The target is a ubiquitin-like protease family profile domain-containing protein from Phytophthora.

Target sequence: MQTQVLDLTAKECITDEVMRTVMLKKFGPDPNIVIFDASALGVVVDGSVGADTASILRAMRGLSTEIVLFPVNCNNTDWRSIMINLAKGKVSIYDCSSSSYLLGVRAVAQTLIPLLPSTVEMSLRVQTYESGLGVHTDSYNCGIYVLIAFKIFCGAEPLGHLDKKTLQCLRYRYLRMCLQD

Starting minibinder sequence: MTIYKKVIEELNKAIKNAKGKKEKDILETALEVFKFEFEDKEDEDLSEDEVEEFFDDFAEIEFAEDDEPSEEDIEEYEKAKEVLKKVIKKIR

Backbone model:
């Protein structure tokens, strides 16, 4: 835990452990939000997936109206996300850089649709999520963009285009979350 | 009045009284991020410790080496940080 928290103070991509910890602290208290660890999907490489389908199917059992959040690790260096609104039957994918990773993330999202609860009517189309946060241009804040997008997907008011000061503030805040029990 | 609403009120006063463009921009950014992070707690007891921690996180913002800030920019940033500390003192 603590050895990986230092990534938030440097210009480095956040780790799986930081992503997990922040998501649990931000969204874990809400029983309507289901959080998956990035390991559930494996590392996405050129559209390849190592999804733990048995674990995902088990976690989906009994759900009907929940919001489901999947952080997606691309090539061990980049964060993207899949966000599911079961109440509306919609699967959204998010890429803060509008990169070619979106093709792989879309492929992963398509594989999740048959794992969703059979009692929920789902759209067969995966939609690209428009966060309103602007295009991510640095090489290290993609995970921060994903965390902000998750909160907006869960109902928060959009921030608009992110600037450097906002990103720096949130990096330090997430450091403190990881250092606290 | 909740701590959330007290913070919003004091930040708006600070923004209105800011004399420098950079100082005002920093305070407006703090207001927007605070609302984003804590709007779901508008009707709940937001603790003074949580607010202090948020502003401490915001005060850790530094110029990166590639920002090339002027001496005036640095002075306005430090002034904004001092104002944020005063906001903490004015809430309960």
């Amino acid at each position: 835990m603590q050895t990986q928290v230092l990534d938030l103070t440097a210009k480095e991509c956040i780790t799986d452990e930081v992503m997990r910890t922040v998501m649990l602290k931000k969204f874990g208290p809400d029983p309507n939000i289901v959080i998956f660890d990035a390991s559930a999907l494996g590392v996405v490489v050129d559209g390849s997936v190592g999804a733990d389908t048995a674990s995902i199917l088990r976690a989906m059992r009994g759900l009907s109206t929940e919001i489901v959040l999947f952080p997606v690790n691309c090539n061990n260096t980049d964060w993207r996300s899949i966000m599911i609104n079961l109440a509306k039957g919609k699967v959204s994918i998010y890429d803060c850089s509008s990169s070619s990773y979106l093709l792989g993330v879309r492929a992963v999202a398509q594989t999740l649709i048959p794992l969703l609860p059979s009692t929920v009517e789902m759209s067969l189309r995966v939609q690209t999520y428009e966060s309103g946060l602007g295009v991510h241009t640095d090489s290290y804040n993609c995970g921060i963009y994903v965390l902000i997008a998750f909160k907006i997907f869960c109902g928060a008011e959009p921030l608009g285009h992110l600037d450097k000061k906002t990103l720096q503030c949130l990096r330090y805040r997430y450091l403190r979350m990881c250092l606290q029990d | 009045m909740t701590i959330y609403k007290k913070v919003i009120e004091e930040l708006n006063k600070a923004i209105k009284n800011a004399k420098g463009k950079k100082e005002k921009d920093i305070l407006e950014t703090a207001l927007e991020v605070f609302k984003f992070e804590f709007e779901d707690k508008e009707d709940e007891d937001l603790s003074e410790d949580e607010v202090e921690e948020f502003f401490d996180d915001f005060a850790e913002i530094e110029f990166a080496e590639d920002d090339e800030p002027s001496e005036e920019d640095i002075e306005e940033y430090e002034k904004a940080k001092e104002v944020l500390k005063k906001v903490i003192k004015k809430i309960r």

All structures and outcomes here are computed rather than measured, so read every effect on binding as a prediction.

Is predicted binding worse or better with V to M at binder position 33, where valine in the second helix rests against target T166 and L170?

Result: Much worse. No reliable bound arrangement emerges, perhaps because the longer methionine does not fit where valine does.

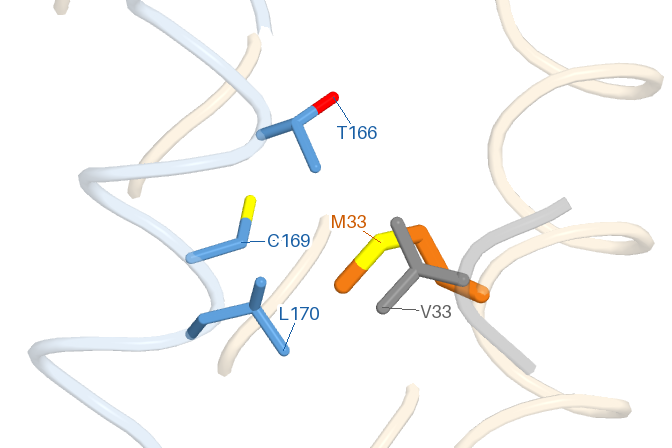
V to M at position 33, with the old side chain gray, the new one orange and target T166, C169 and L170 blue. Dashes in these pictures mark polar contacts in a single prediction; only those that persist from model to model count as bonds in the text.

What's the verdict on E to W at position 32, where the binder's second helix only grazes target L159?

Result: Unfavorable, with far weaker predicted binding. The binder cannot be placed with confidence, and tryptophan may be too bulky for this spot.

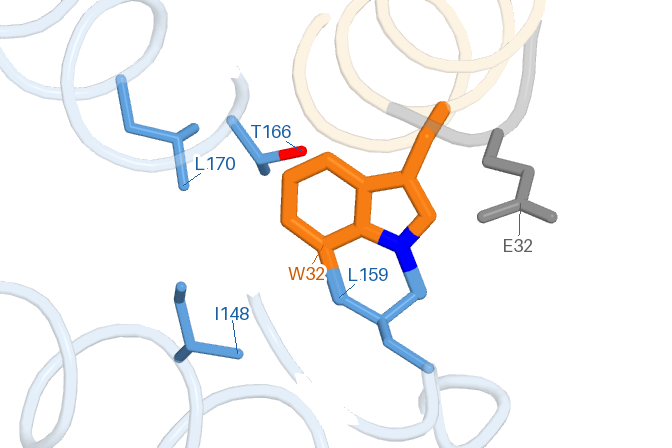
E to W at position 32, with target I148, L159, T166 and L170.

Binder E37, also in the second helix, forms salt bridges with target K26 and R173, touches L170 and hydrogen-bonds through its backbone to K151. True or false: E to L at position 37 changes binding very little?

Result: False; predicted binding deteriorates sharply. The modelled complex becomes uncertain, plausibly because leucine cannot pair with the target's positive charges.

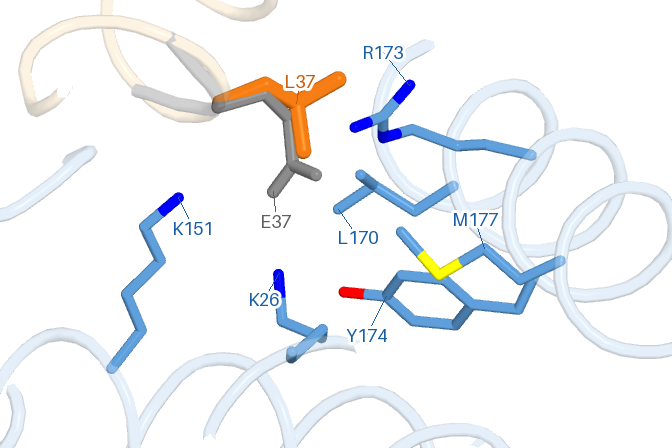
E to L at position 37, overlaid on the earlier design's pose, with target K26, K151, L170, R173, Y174 and M177.

Is binding enhanced by E to I at position 37, which replaces the same salt-bridging glutamate?

Result: No, it is predicted to be greatly diminished. Again no dependable placement emerges, suggesting that a different hydrophobic shape cannot make up for the missing charge.

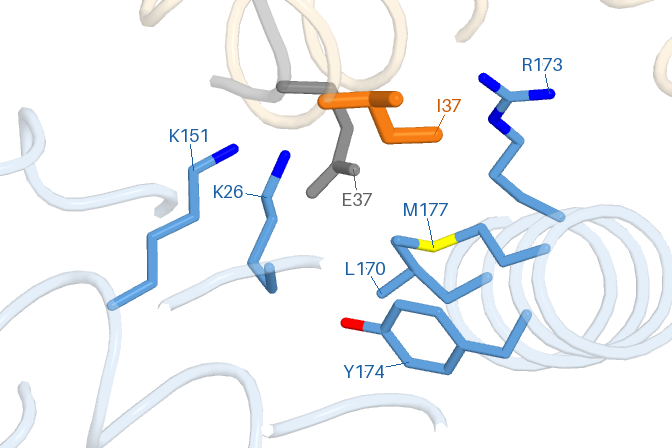
E to I at position 37, with target K26, K151, L170, R173, Y174 and M177.

Binder F36, in the second helix, nestles among target I148, K151, I152, A156 and L159. Evaluate F to Y at position 36: better binder, worse binder, or equivalent?

Result: A much worse predicted binder, with no trustworthy bound structure. Tyrosine's added hydroxyl may be costly to bury in this largely nonpolar pocket.

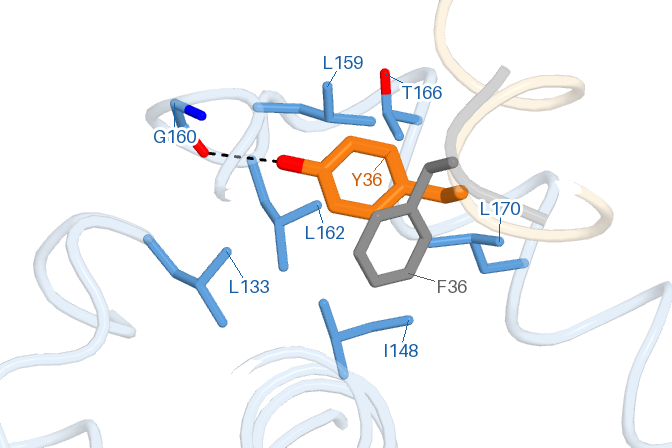
F to Y at position 36, with target L133, I148, L159, G160, L162, T166 and L170.

Is predicted binding worse or better with E to Q at position 32, replacing the glutamate that grazes target L159?

Result: Better, and this variant becomes the working design. Q32 lies against target L159 and hydrogen-bonds to its backbone, while binder F63 gains contact with target K165. Glutamine keeps glutamate's size but is neutral and can donate a hydrogen bond, which probably suits this stretch of backbone.

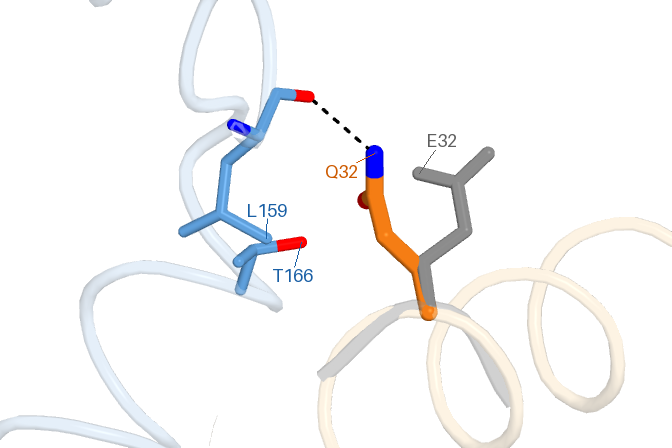
E to Q at position 32, with target L159 and T166.

What's the verdict on E to Y at position 62, a site in the binder's third helix with no consistent target contact?

Result: Favorable, with far stronger predicted binding, so Y62 joins Q32 in the working design. It sits against target K165 and C169, and its backbone hydrogen-bonds to K165. Elsewhere, binder E53 gains a salt bridge with target R173, while binder E37 loses its bridge to target K26. The ring probably helps by covering surface that glutamate leaves unused.

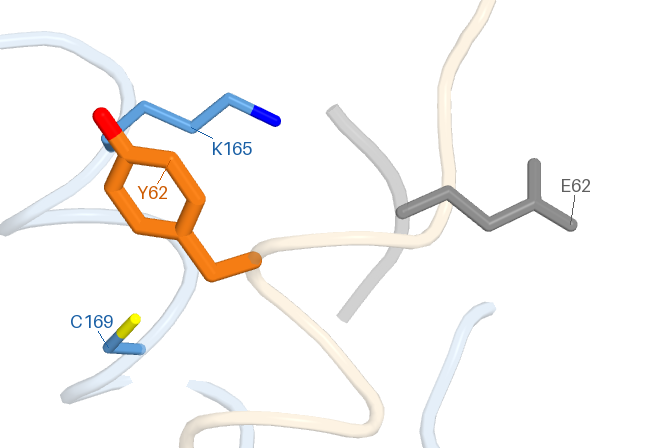
E to Y at position 62, with the old binder overlaid on the new pose beside target K165 and C169.

In the working design, F36 touches target I148, K151, I152, L159 and L170. True or false: F to T at position 36 changes binding very little?

Result: False; modelled binding deteriorates greatly. T36 still reaches target K151, L159 and L170, but not I148 or I152. The small side chain likely leaves the pocket underfilled.

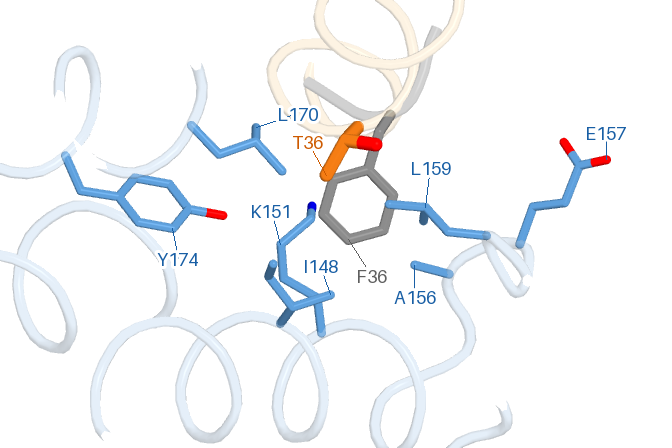
F to T at position 36, with target I148, K151, A156, E157, L159, L170 and Y174.

Is binding enhanced by F to W at position 36, which puts a larger ring in phenylalanine's pocket?

Result: No, predicted binding is diminished. W36 keeps phenylalanine's contacts and adds target A156, but binder V33 loses target L170, and binder E37 and E39 lose hydrogen bonds to target K151 and E157, respectively. The extra bulk may displace its neighbours.

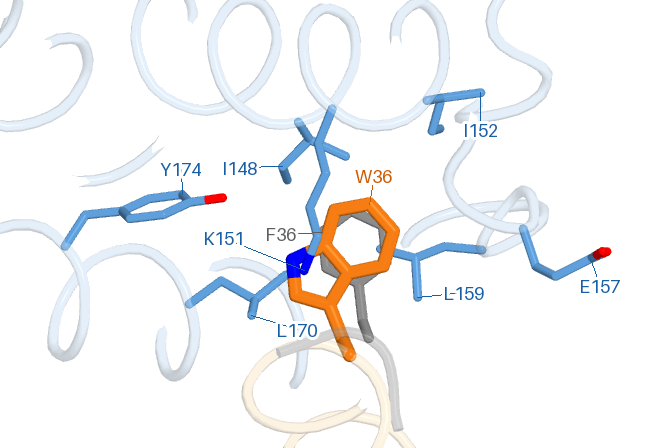
F to W at position 36, with target I148, K151, I152, E157, L159, L170 and Y174.

Binder E37 now has a salt bridge with target R173 and a backbone hydrogen bond to K151. Evaluate E to I at position 37 in this setting: better binder, worse binder, or equivalent?

Result: A far worse predicted binder. I37 touches target L170 and R173, and its backbone bonds to K26 instead of K151. The salt bridge is gone, and nonpolar contact appears to be a poor substitute.

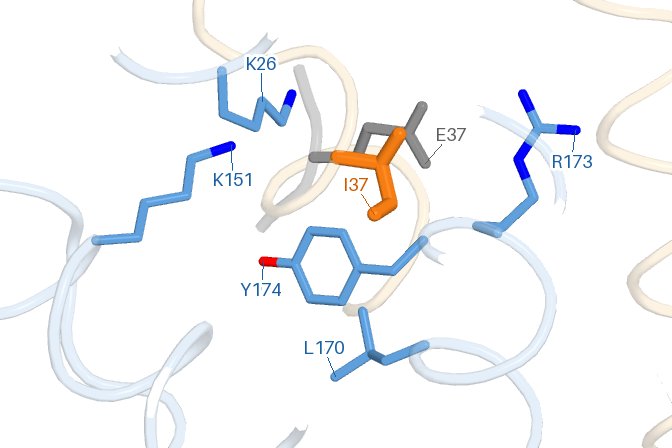
E to I at position 37, with target K26, K151, L170, R173 and Y174.

Is predicted binding worse or better with V to Y at position 33, where valine now meets target T166, C169 and L170?

Result: Much worse. Y33 keeps target C169 and L170 and hydrogen-bonds to the C169 backbone, but loses T166. Binder E53 also loses its salt bridge with target R173, suggesting that the large ring disturbs the surrounding fit.

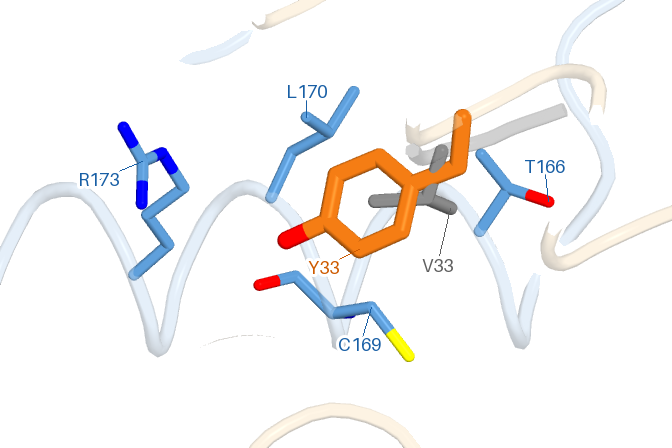
V to Y at position 33, with target T166, C169, L170 and R173.

What's the verdict on F to Y at position 36, replacing the pocket phenylalanine now that Q32 and Y62 are present?

Result: Unfavorable, with far weaker binding expected. Y36 keeps target I148, L159 and L170 and its backbone bond to K151, but no longer nestles against K151 or I152. The hydroxyl again seems ill suited to the pocket.

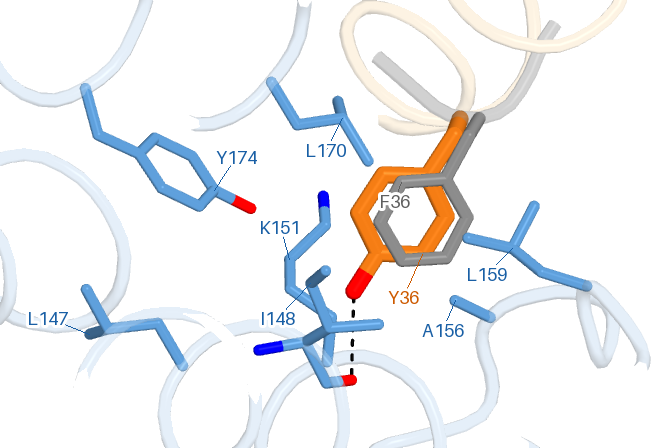
F to Y at position 36, with target L147, I148, K151, A156, L159, L170 and Y174.

Binder D66, in a loop, forms a salt bridge with target K164. True or false: D to A at position 66 changes binding very little?

Result: False; computed binding deteriorates. A66 merely brushes target K165, and the lost charge pair is the likely cost.

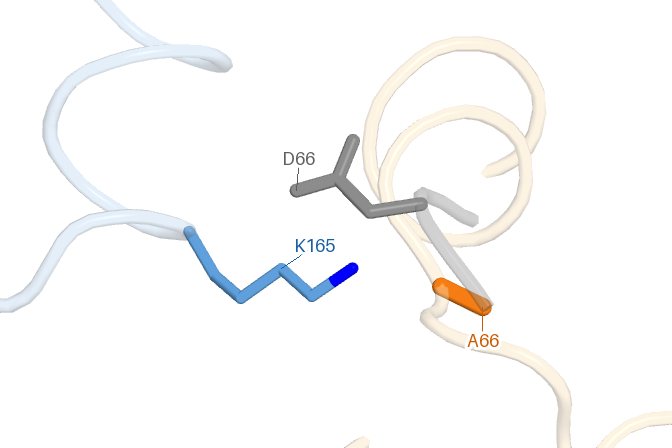
D to A at position 66, with the old binder overlaid on the new pose beside target K165.

Binder E39, another loop residue, touches target A156 and E157 and hydrogen-bonds to the E157 backbone. Is binding enhanced by E to V at position 39?

Result: No, it is predicted to be diminished. V39 retains only target A156, probably because its short, nonpolar side chain can neither reach as far nor form the hydrogen bond.

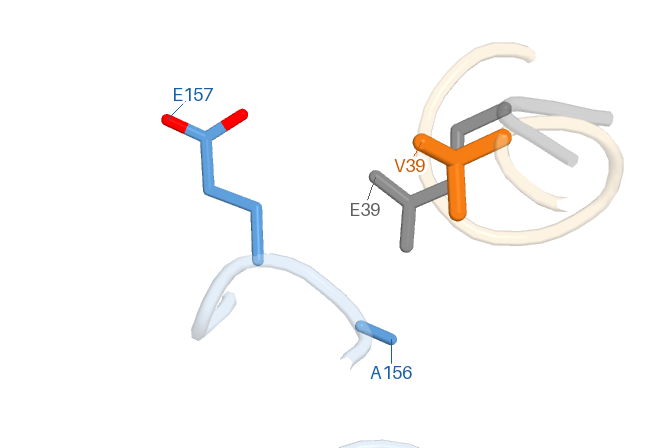
E to V at position 39, with target A156 and E157.

Evaluate V to E at position 33, replacing the valine tucked against target T166, C169 and L170: better binder, worse binder, or equivalent?

Result: A much worse predicted binder, without a convincing bound arrangement. Like methionine and tyrosine, glutamate may be too large here, and burying its charge could add to the penalty.

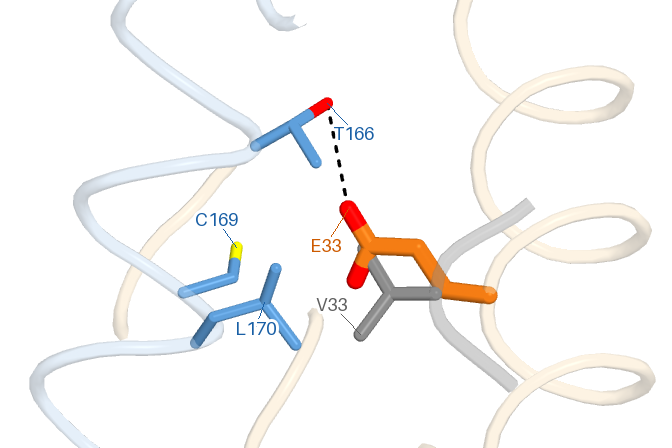
V to E at position 33, with target T166, C169 and L170.

Binder D57, in the third helix, touches target Y172 and forms salt bridges with R173 and R176. Is predicted binding worse or better with D to S at position 57?

Result: Neither; it is about the same, and the working design keeps D57. S57 touches target Y172 and R176 without the salt bridges. Binder E37 regains its bridge to target K26 and a hydrogen bond to Y174, which may compensate, though the contacts do not settle this.

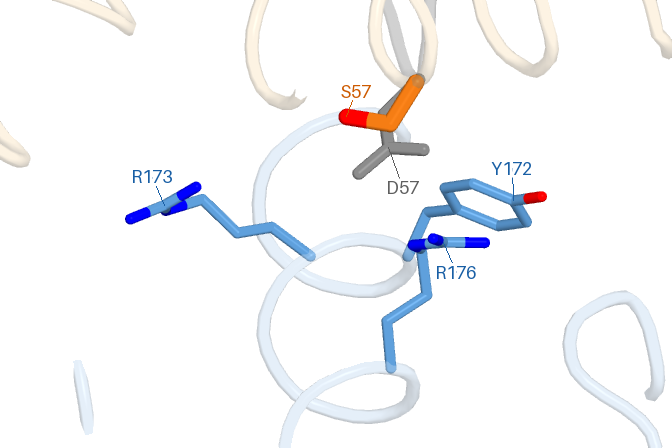
D to S at position 57, with target Y172, R173 and R176.

Which design is best overall? It is the one carrying two mutations, E to Q at position 32 and E to Y at position 62. It is predicted to bind far better than the start, with a confidently modelled interface.

Final sequence: MTIYKKVIEELNKAIKNAKGKKEKDILETALQVFKFEFEDKEDEDLSEDEVEEFFDDFAEIYFAEDDEPSEEDIEEYEKAKEVLKKVIKKIR

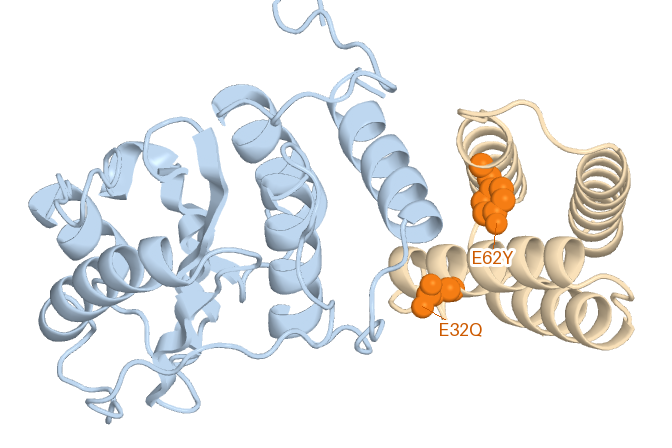
The whole final complex, with the target pale blue, the binder pale orange and the mutated side chains Q32 and Y62 as orange spheres.

What does this target want from a binder? On the binder's second helix, the predictions favor a compact valine at 33 against target T166, C169 and L170, and phenylalanine at 36 in the pocket around target I148, I152 and L159. Flanking these, they favor a neutral amide at 32 for the target's L159 backbone and a negative charge at 37 for its R173. On the third helix, they favor tyrosine at 62 against target K165 and C169, while position 57 tolerates serine. In the loops, they favor glutamate at 39 for the target's E157 backbone and aspartate at 66 for its K164.

The predictions argue against tryptophan at 32, larger side chains at 33, smaller, bulkier or more polar ones at 36, and nonpolar replacements for the acidic residues at 37, 39 and 66.